User: The target is an EfeO-type cupredoxin-like domain-containing protein.

Target sequence: MSEKNYNYYPSEIKVKANQPVEITLDDKVVGCLRAFTIRDLGVSKYARTPDEKIIFTPNKKGTFTFSCSMGMGYGKIIVE

Starting antibody Fv, each chain numbered sequentially: VH: QVQLQQPGAELVKPGASVKVSCKASGYTFTGVLIYWVKQRPGQGLEWIGRIDTANDRINYNQKFKGKATLTVDKSSSTAYMQLSSLTSEDSAVYYCAINTHDGDDLINYWGQGTSVTVSS VL: DIVMTQSQKFMSTSVGDRVSVTCKASQNGGFTLAWYQQKPGQSPKALIYSTDIRFSGVPDRFTGSGSGTDFTLTISNVQSEDLAEYFCQQNGIFSSTFGAGTKLELK

Backbone model:
């Protein structure tokens, strides 16, 4: 995942329920956006470096918001 | 430990400008969010604007566009808010605050506030 | 801009009680919600971000909840030091706003 126009890029991602998801934030992601959250899925991780991985297994289907910890960027994760 | 130092008071004349400083000790303004808040006596909090020091993005409350100007000097870890064309309505306490991260934890610090008094 | 409405300016409580401060947003989504505490003569102190995540060092008797437009700060087992003014804040991609505040008073 990267940053474009001060927001996450891509700002919409699709994943499968009950399968591990791995997200990395590349070196273009700065500031608040490095603090990746998906509140409805219990994900909250500050990825300090591009090598740090955000790993979770979504346990419910639906469309959820991901955001930075301070609300300065956001997107959608679609769990099918 | 982060401390935000603001001047305690500024007495200024109507029509003048004032530049309020906010200096972080022992901390670098890289990858922090700095924001400013106005509070008139006995009143609530008004958000003025913010600077993200990671990408230099600035956002203003529309009410304060043309009134407030936010800048940062990263080399001295000092943020500034300039208020222009001062009137008695600008008399208030002005806070600077930062958000930053320690690991996964969001950390919040506030300065002690600067009392700006506009009097003739 | 998103307007944050705290409909109660004052609330009375007693030590040991459970109290809920409410905040209503004028828009569903597009922001994250935070709560702040301010005691007289002091700077504000952040309590909650992202609706329900406590800042480090905040006692667990403070809990945040809500979704859509309706948000709540709940203080269980109120202590005397919890008597303060409470503000909600929305943080959006372009701007932020505070609610007008709710003062918590001793009965």
């Amino acid at each position: 995942m990267s940053e474009k126009n001060y927001n996450y890029y891509p700002s919409e991602i699709k994943v499968k329920a009950n399968q591990p998801v791995e997200i990395t934030l590349d070196d273009k992601v700065v500031g608040c956006l490095r603090a990746f959250t998906i509140r409805d899925l219990g994900v909250s991780k500050y990825a300090r470096t591009p090598d740090e991985k955000i790993i979770f297994t979504p346990n419910k289907k639906g469309t959820f918001t991901f955001s930075c910890s301070m609300g300065m960027g956001y997107g959608k994760i679609i769990v099918e | 430990q982060v401390q935000l130092q603001q001047p305690g008071a500024e007495l200024v004349k109507p029509g003048a400008s004032v530049k309020v400083s906010c200096k972080a000790s022992g901390y670098t303004f890289t990858g922090v969010l700095i924001y400013w808040v106005k509070q008139r006596p006995g009143q609530g909090l008004e958000w003025i604007g913010r600077i993200d020091t990671a990408n230099d993005r600035i956002n203003y409350n529309q009410k304060f566009k043309g009134k407030a100007t936010l800048t940062v000097d990263k080399s001295s870890s000092t943020a500034y808010m300039q208020l222009s064309s001062l009137t008695s309505e600008d008399s208030a306490v002005y806070y600077c605050a930062i958000n930053t991260h320690d690991g996964d934890d969001l950390i919040n610090y506030w300065g002690q506030g600067t009392s700006v008094t506009v009097s003739s | 801009d998103i307007v944050m409405t705290q409909s109660q300016k004052f609330m009375s409580t007693s030590v040991g009680d459970r109290v809920s401060v409410t905040c209503k947003a004028s828009q569903n989504g597009g922001f994250t919600l935070a709560w702040y505490q301010q005691k007289p003569g002091q700077s504000p102190k952040a309590l909650i971000y992202s609706t329900d995540i406590r800042f480090s060092g905040v006692p667990d008797r403070f809990t945040g909840s809500g979704s859509g437009t309706d948000f709540t700060l709940t203080i269980s087992n109120v202590q005397s030091e919890d008597l303060a003014e409470y503000f909600c804040q929305q943080n959006g991609i372009f701007s932020s706003t505070f609610g007008a505040g709710t003062k918590l008073e001793l009965k």

Model: All structures and binding outcomes here are computed predictions, not measurements.

User: What does asparagine in place of light Gly30 do?

Model: The starting design has no reliable pose, so the glycine's contacts are unknown. The candidate ranks higher and becomes the best design so far. Asn30 rests against target Tyr74, probably offering the ring a surface that glycine cannot.

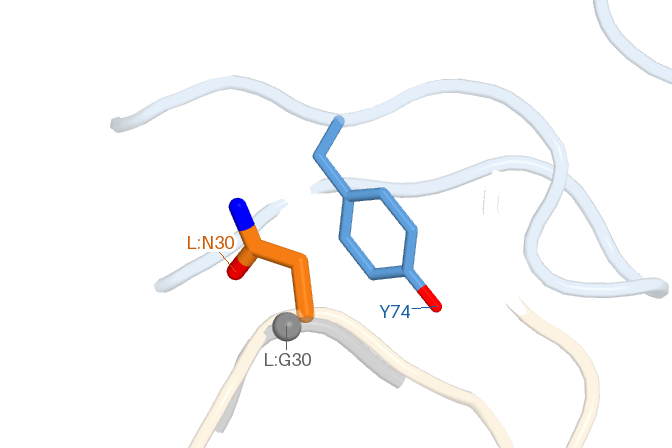
Asparagine in place of light Gly30 near target Tyr74, with the old side chain gray, the new one orange and target residues blue. Dashes in these pictures mark polar contacts in a single prediction; the text follows the consensus of the predictions, so the two can differ.

User: Light Ile93 lies against target Tyr74 and makes a backbone-to-backbone hydrogen bond with target Gly71. What about arginine in its place?

Model: The modelled interface improves, and the mutation stays. Arg93 preserves those contacts, touches target Asn7 and hydrogen-bonds to the backbone of target Asn5. Its long stem and polar tip seem to suit this mixed surface. Elsewhere, the light Gly66 backbone gains a hydrogen bond to target Arg39.

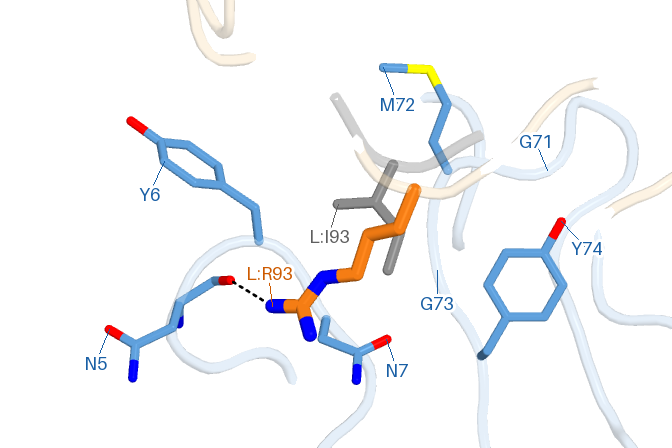
Arginine in place of light Ile93, with target Asn5, Asn7, Gly71 and Tyr74.

User: Heavy Arg57 contacts target Tyr6 and Met72 and hydrogen-bonds to their backbones, while heavy Asp104 bonds to the backbone of target Tyr46. What about tryptophan in place of Arg57 and glutamine in place of Asp104?

Model: Predicted binding is essentially unchanged, so neither is kept. Trp57 retains the packing without the hydrogen bonds, and Gln104 keeps its bond while also leaning on Tyr46. Light Arg93 now bonds to the Tyr6 and Met72 backbones, which may compensate.

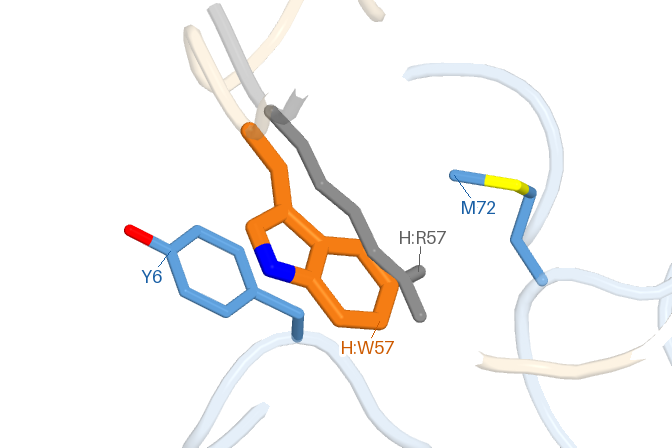
Tryptophan in place of heavy Arg57, with target Tyr6 and Met72.

User: And phenylalanine in place of heavy Asn99, which sits against target Met70?

Model: This candidate ranks higher and is carried forward. Phe99 still meets Met70, and heavy Tyr35 joins it, though light Thr32 loses contact with target Gly71. Aromatic rings pair well with methionine's nonpolar, sulfur-containing side chain, which likely explains the gain.

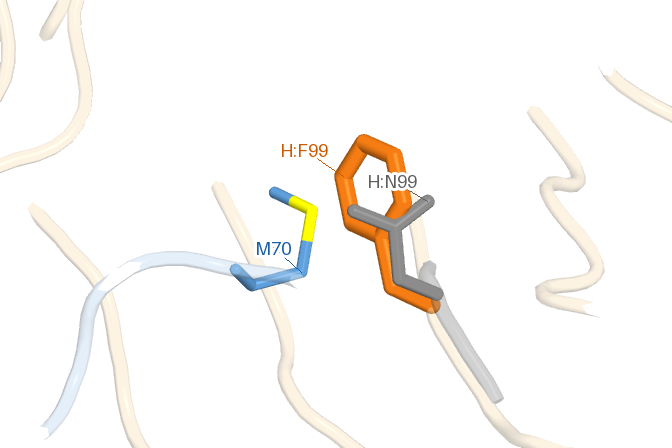
Phenylalanine in place of heavy Asn99, with target Met70.

User: Light Phe31 only grazes target Tyr74. What happens with alanine in its place?

Model: Predicted binding is reduced, so Phe31 stays. Ala31 makes no lasting contact, light Thr32 stops touching Tyr74, and the backbones of light Thr32 and Asn91 lose their hydrogen bonds to it. The phenylalanine may hold these neighbours in position.

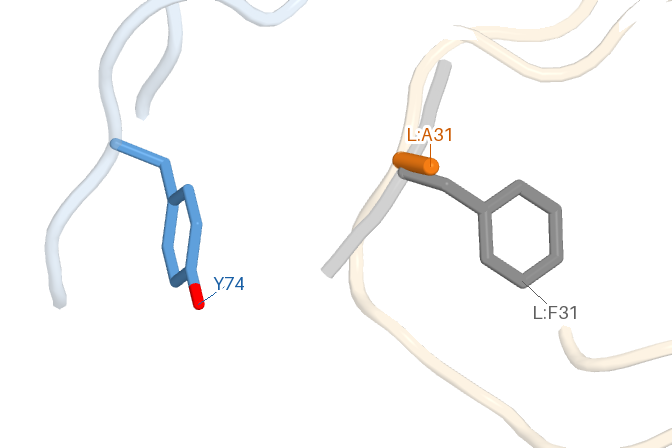
Alanine in place of light Phe31, with target Tyr74.

User: Heavy Leu33 touches target Met70 and Met72. How does valine in its place fare?

Model: It ranks about level, and Leu33 remains. The shorter valine reaches only Met72, and light Asn91 also lets go of Met70. Possibly offsetting this, heavy Asp52 bonds to the backbone of target Cys32 and light Thr32 regains target Gly71.

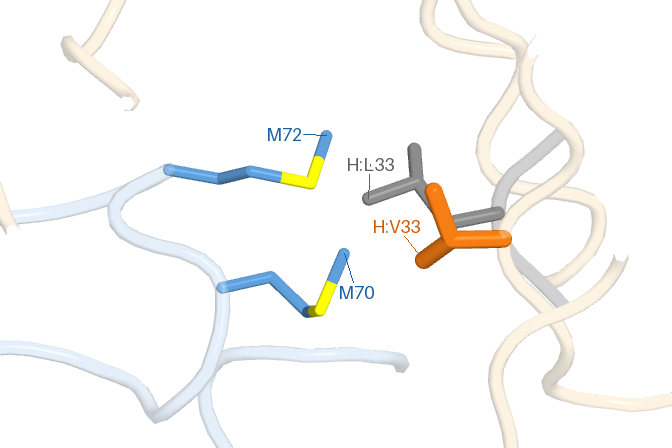
Valine in place of heavy Leu33, with target Met70 and Met72.

User: What about glutamate in place of heavy Gly103, which brushes target Tyr46, plus phenylalanine in place of light Thr51, which lies against target Arg39?

Model: The modelled interface improves, and both join the best design so far. Glu103 forms a salt bridge with target Arg48, despite sitting near the like charge of target Glu52. Phe51 offers Arg39 a broader face, and light Ser50 gains a hydrogen bond to the backbone of target Ser69. Either mutation could be responsible.

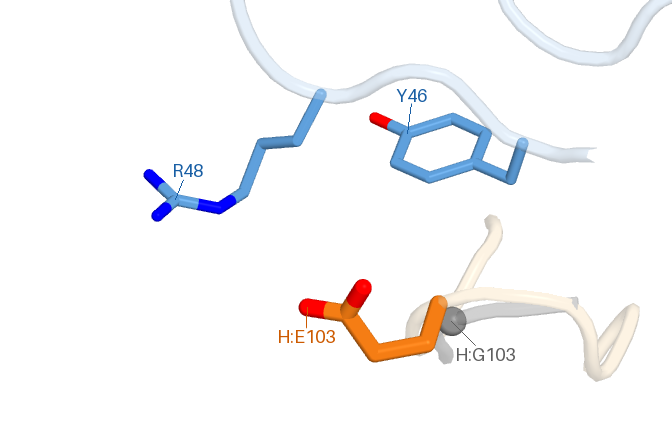
Glutamate in place of heavy Gly103, with target Tyr46 and Arg48.

User: Suppose tyrosine goes in place of heavy Arg57, with its bonds to target Tyr6 and Met72, and also in place of light Phe94, which has no stable target contact.

Model: The ranking hardly moves, and neither is adopted. Tyr57 keeps only the packing on Tyr6, while heavy Asn55 gains contact with target Val30, perhaps balancing the loss. Tyr94 likewise finds no steady partner.

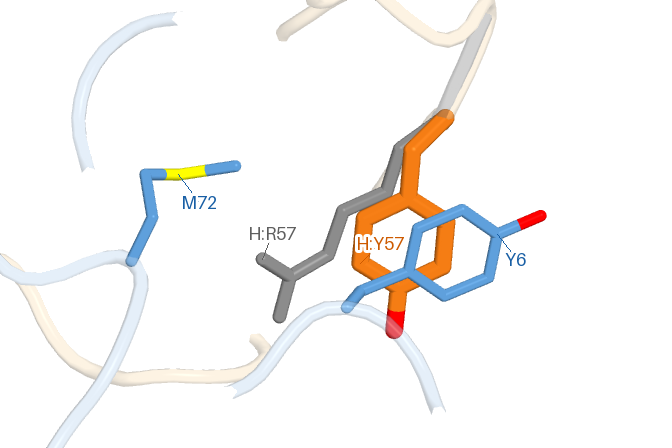
Tyrosine in place of heavy Arg57, with target Tyr6 and Met72.

User: Heavy Tyr35 and light Asn91 touch target Met70, the Asn91 backbone bonds to target Tyr74, and light Phe51 meets target Arg39. What about glutamine in place of Tyr35, glycine in place of Phe51 and alanine in place of Asn91?

Model: The modelled interface deteriorates sharply, and all are dropped. Gln35 and Ala91 both lose Met70, although the backbone bond to Tyr74 survives, and Gly51 scarcely reaches Arg39. Lost packing is the likely cause, but no single mutation can be blamed.

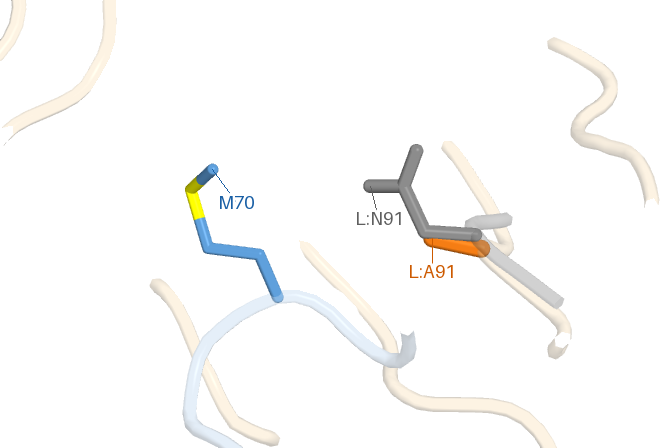
Alanine in place of light Asn91, with target Met70.

User: Heavy Leu33 contacts target Met70 and Met72, and heavy Phe99 contacts Met70. What if glutamine goes in place of Leu33 and methionine in place of Phe99?

Model: That candidate ranks lower and is set aside. Both new residues keep those partners, and light Arg93 picks up target Gly73, but heavy Tyr35 loses Met70 and heavy Arg57 loses Met72. The polar amide, the missing ring or both may fit the methionines less well.

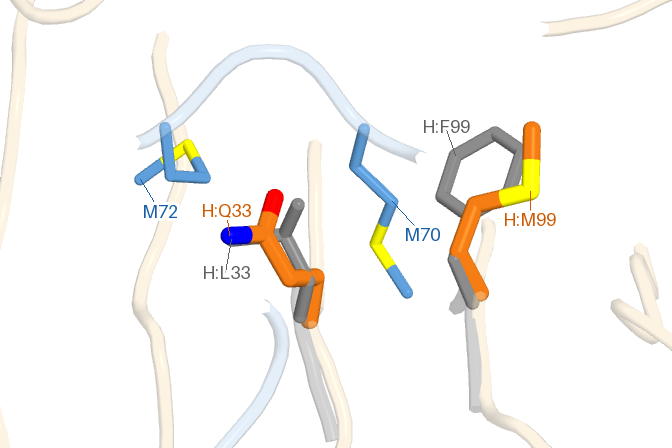
Glutamine in place of heavy Leu33 and methionine in place of heavy Phe99, with target Met70 and Met72.

User: Heavy Gly31 has no consistent target contact. What about aspartate in its place, with tyrosine in place of heavy Arg57 beside target Tyr6 and Met72?

Model: Predicted binding is much the same, so the best design so far stands. Asp31 only skims target Gly31 and Tyr46, apparently too lightly to matter. Tyr57 again holds just Tyr6, and heavy Asn55 meets target Val30.

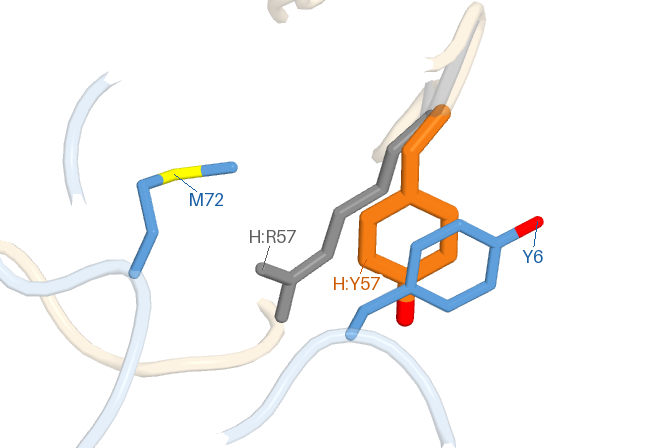
Tyrosine in place of heavy Arg57, with target Tyr6 and Met72.

User: And tyrosine in place of heavy Arg57 alone, at that same site?

Model: Predicted binding is unchanged, and Arg57 stays. The same contacts with target Tyr6 and Val30 appear, and heavy Glu103 is no longer close to target Glu52. The arginine's hydrogen bonds therefore seem dispensable when a ring takes over.

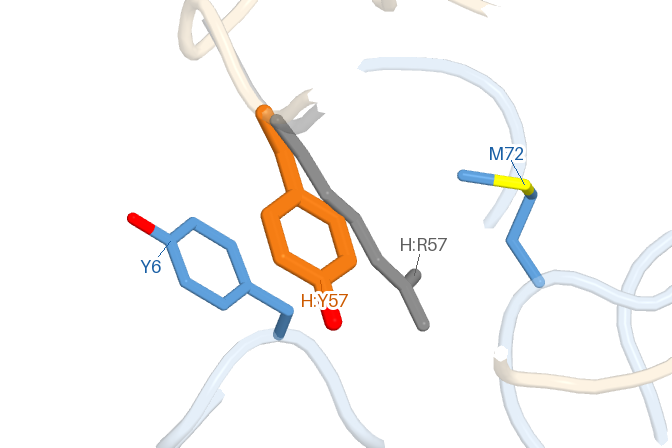
Tyrosine in place of heavy Arg57 as a lone mutation, with target Tyr6 and Met72.

User: Heavy Gly31 lacks a steady partner, heavy Asp52 grazes target Met72, and light Ile53 grazes target Ser44. What about aspartate in place of Gly31, leucine in place of Asp52 and valine in place of Ile53?

Model: Predicted binding is improved, and all are carried forward. Asp31 hydrogen-bonds to the backbone of target Gly31, Leu52 settles against that glycine, and heavy Asn55 touches target Val30. Val53 makes no stable contact, while heavy Asp104 loses target Lys45 and light Thr32 loses its packing on target Tyr74. A closer fit around Val30 and Gly31 is a plausible reason. The credit cannot be divided, though Asp31 brought no gain alongside Tyr57.

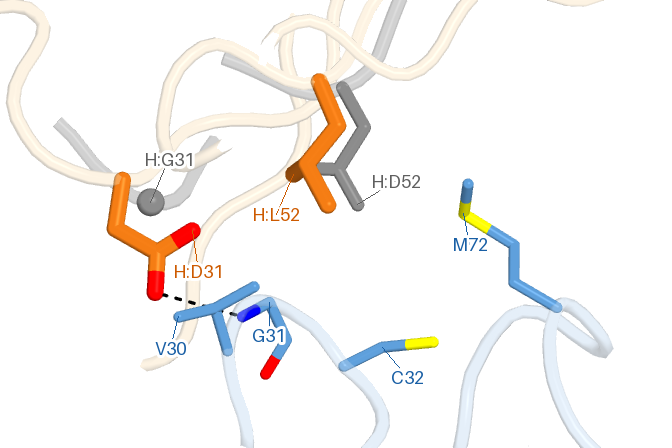
Leucine in place of heavy Asp52 and aspartate in place of heavy Gly31, with target Val30, Gly31, Cys32 and Met72.

User: Light Ser50 bonds to the backbone of target Ser69, and light Phe51 rests on target Arg39. What about leucine in place of Ser50 and methionine in place of Phe51?

Model: The modelled interface is no better or worse, and neither is kept. Leu50 trades the hydrogen bond for packing on target Thr37 and Ser69, seemingly an even exchange. Met51 still covers Arg39, so a ring may not be essential there.

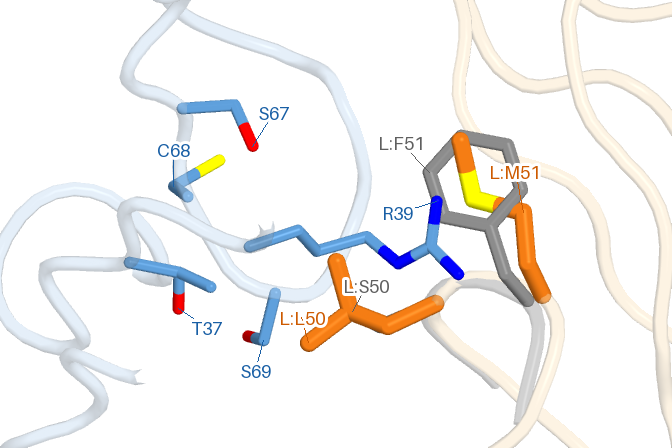
Leucine in place of light Ser50 and methionine in place of light Phe51, with target Thr37, Arg39 and Ser69.

User: What does lysine do in place of heavy Arg57, which touches and bonds to target Tyr6 and Met72?

Model: It ranks lower, so Arg57 remains. Lys57 keeps only the Tyr6 packing, and light Thr32 loses target Gly71. Tyrosine gives up the same hydrogen bonds at no apparent cost, so the position probably favors a broad, flat group, which arginine, tyrosine and tryptophan have and lysine lacks.

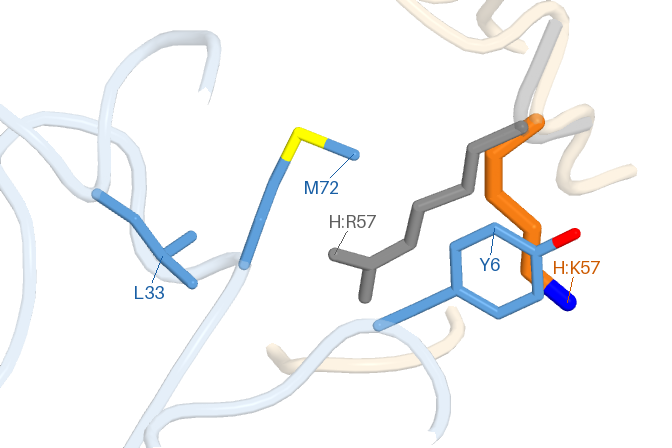
Lysine in place of heavy Arg57, with target Tyr6, Leu33 and Met72.

User: And isoleucine in place of heavy Phe99, against target Met70?

Model: Predicted binding is greatly reduced, and Phe99 stays. Ile99 still touches Met70 and light Thr32 regains its packing on target Tyr74, but heavy Tyr35 loses Met70. That contact is also absent with asparagine or methionine at position 99, suggesting that the ring organizes the pocket in a way hydrophobicity alone cannot.

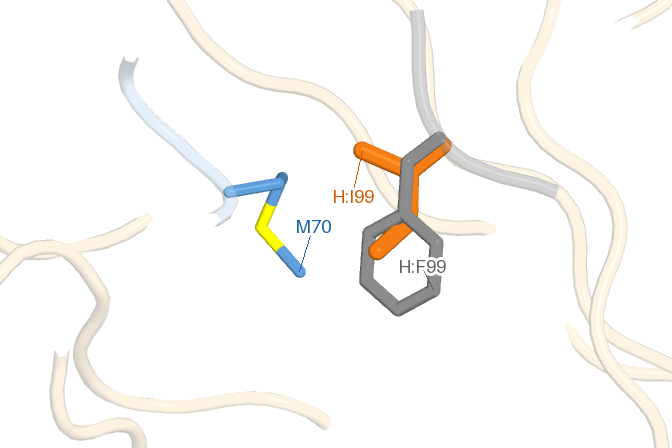
Isoleucine in place of heavy Phe99, with target Met70.

User: Which design is best overall?

Model: The one with heavy Asp31, Leu52, Phe99 and Glu103 and light Asn30, Phe51, Val53 and Arg93. It ranks far higher than the start and has a confidently predicted interface.

Its sequence: VH: QVQLQQPGAELVKPGASVKVSCKASGYTFTDVLIYWVKQRPGQGLEWIGRILTANDRINYNQKFKGKATLTVDKSSSTAYMQLSSLTSEDSAVYYCAIFTHDEDDLINYWGQGTSVTVSS VL: DIVMTQSQKFMSTSVGDRVSVTCKASQNGNFTLAWYQQKPGQSPKALIYSFDVRFSGVPDRFTGSGSGTDFTLTISNVQSEDLAEYFCQQNGRFSSTFGAGTKLELK

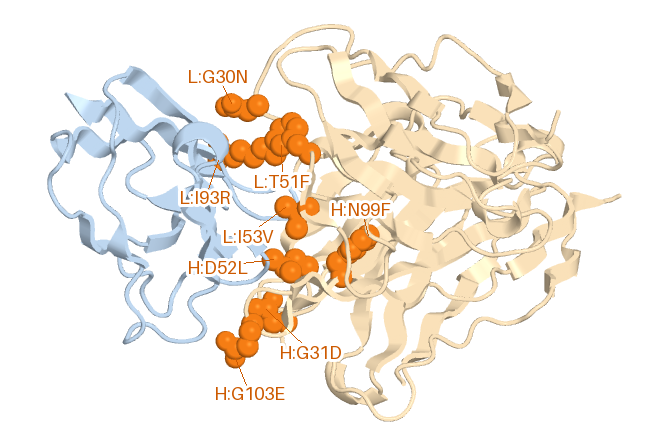
The whole final complex, with the target pale blue, the binder pale orange and side chains that differ from the start as orange spheres.

User: What does this target want from a binder?

Model: The predictions favor enclosing target Met70 and Met72. Heavy Phe99 is the clearest preference, supported by heavy Leu33, Tyr35 and Leu106 and light Asn91. Heavy position 57 suits arginine or an aromatic ring beside target Tyr6.

Around target Tyr74, they favor light Asn30, the long, hydrogen-bonding light Arg93, and light Phe31 as a likely support. With less certainty about each residue, they favor acidic heavy Glu103 facing target Arg48, a bulky light residue 51 against target Arg39, and polar heavy Asp31 with nonpolar Leu52 at target Gly31.

The changes to avoid are isoleucine at heavy 99, lysine at heavy 57, alanine at light 31, and combinations that strip rings and packing from around target Met70.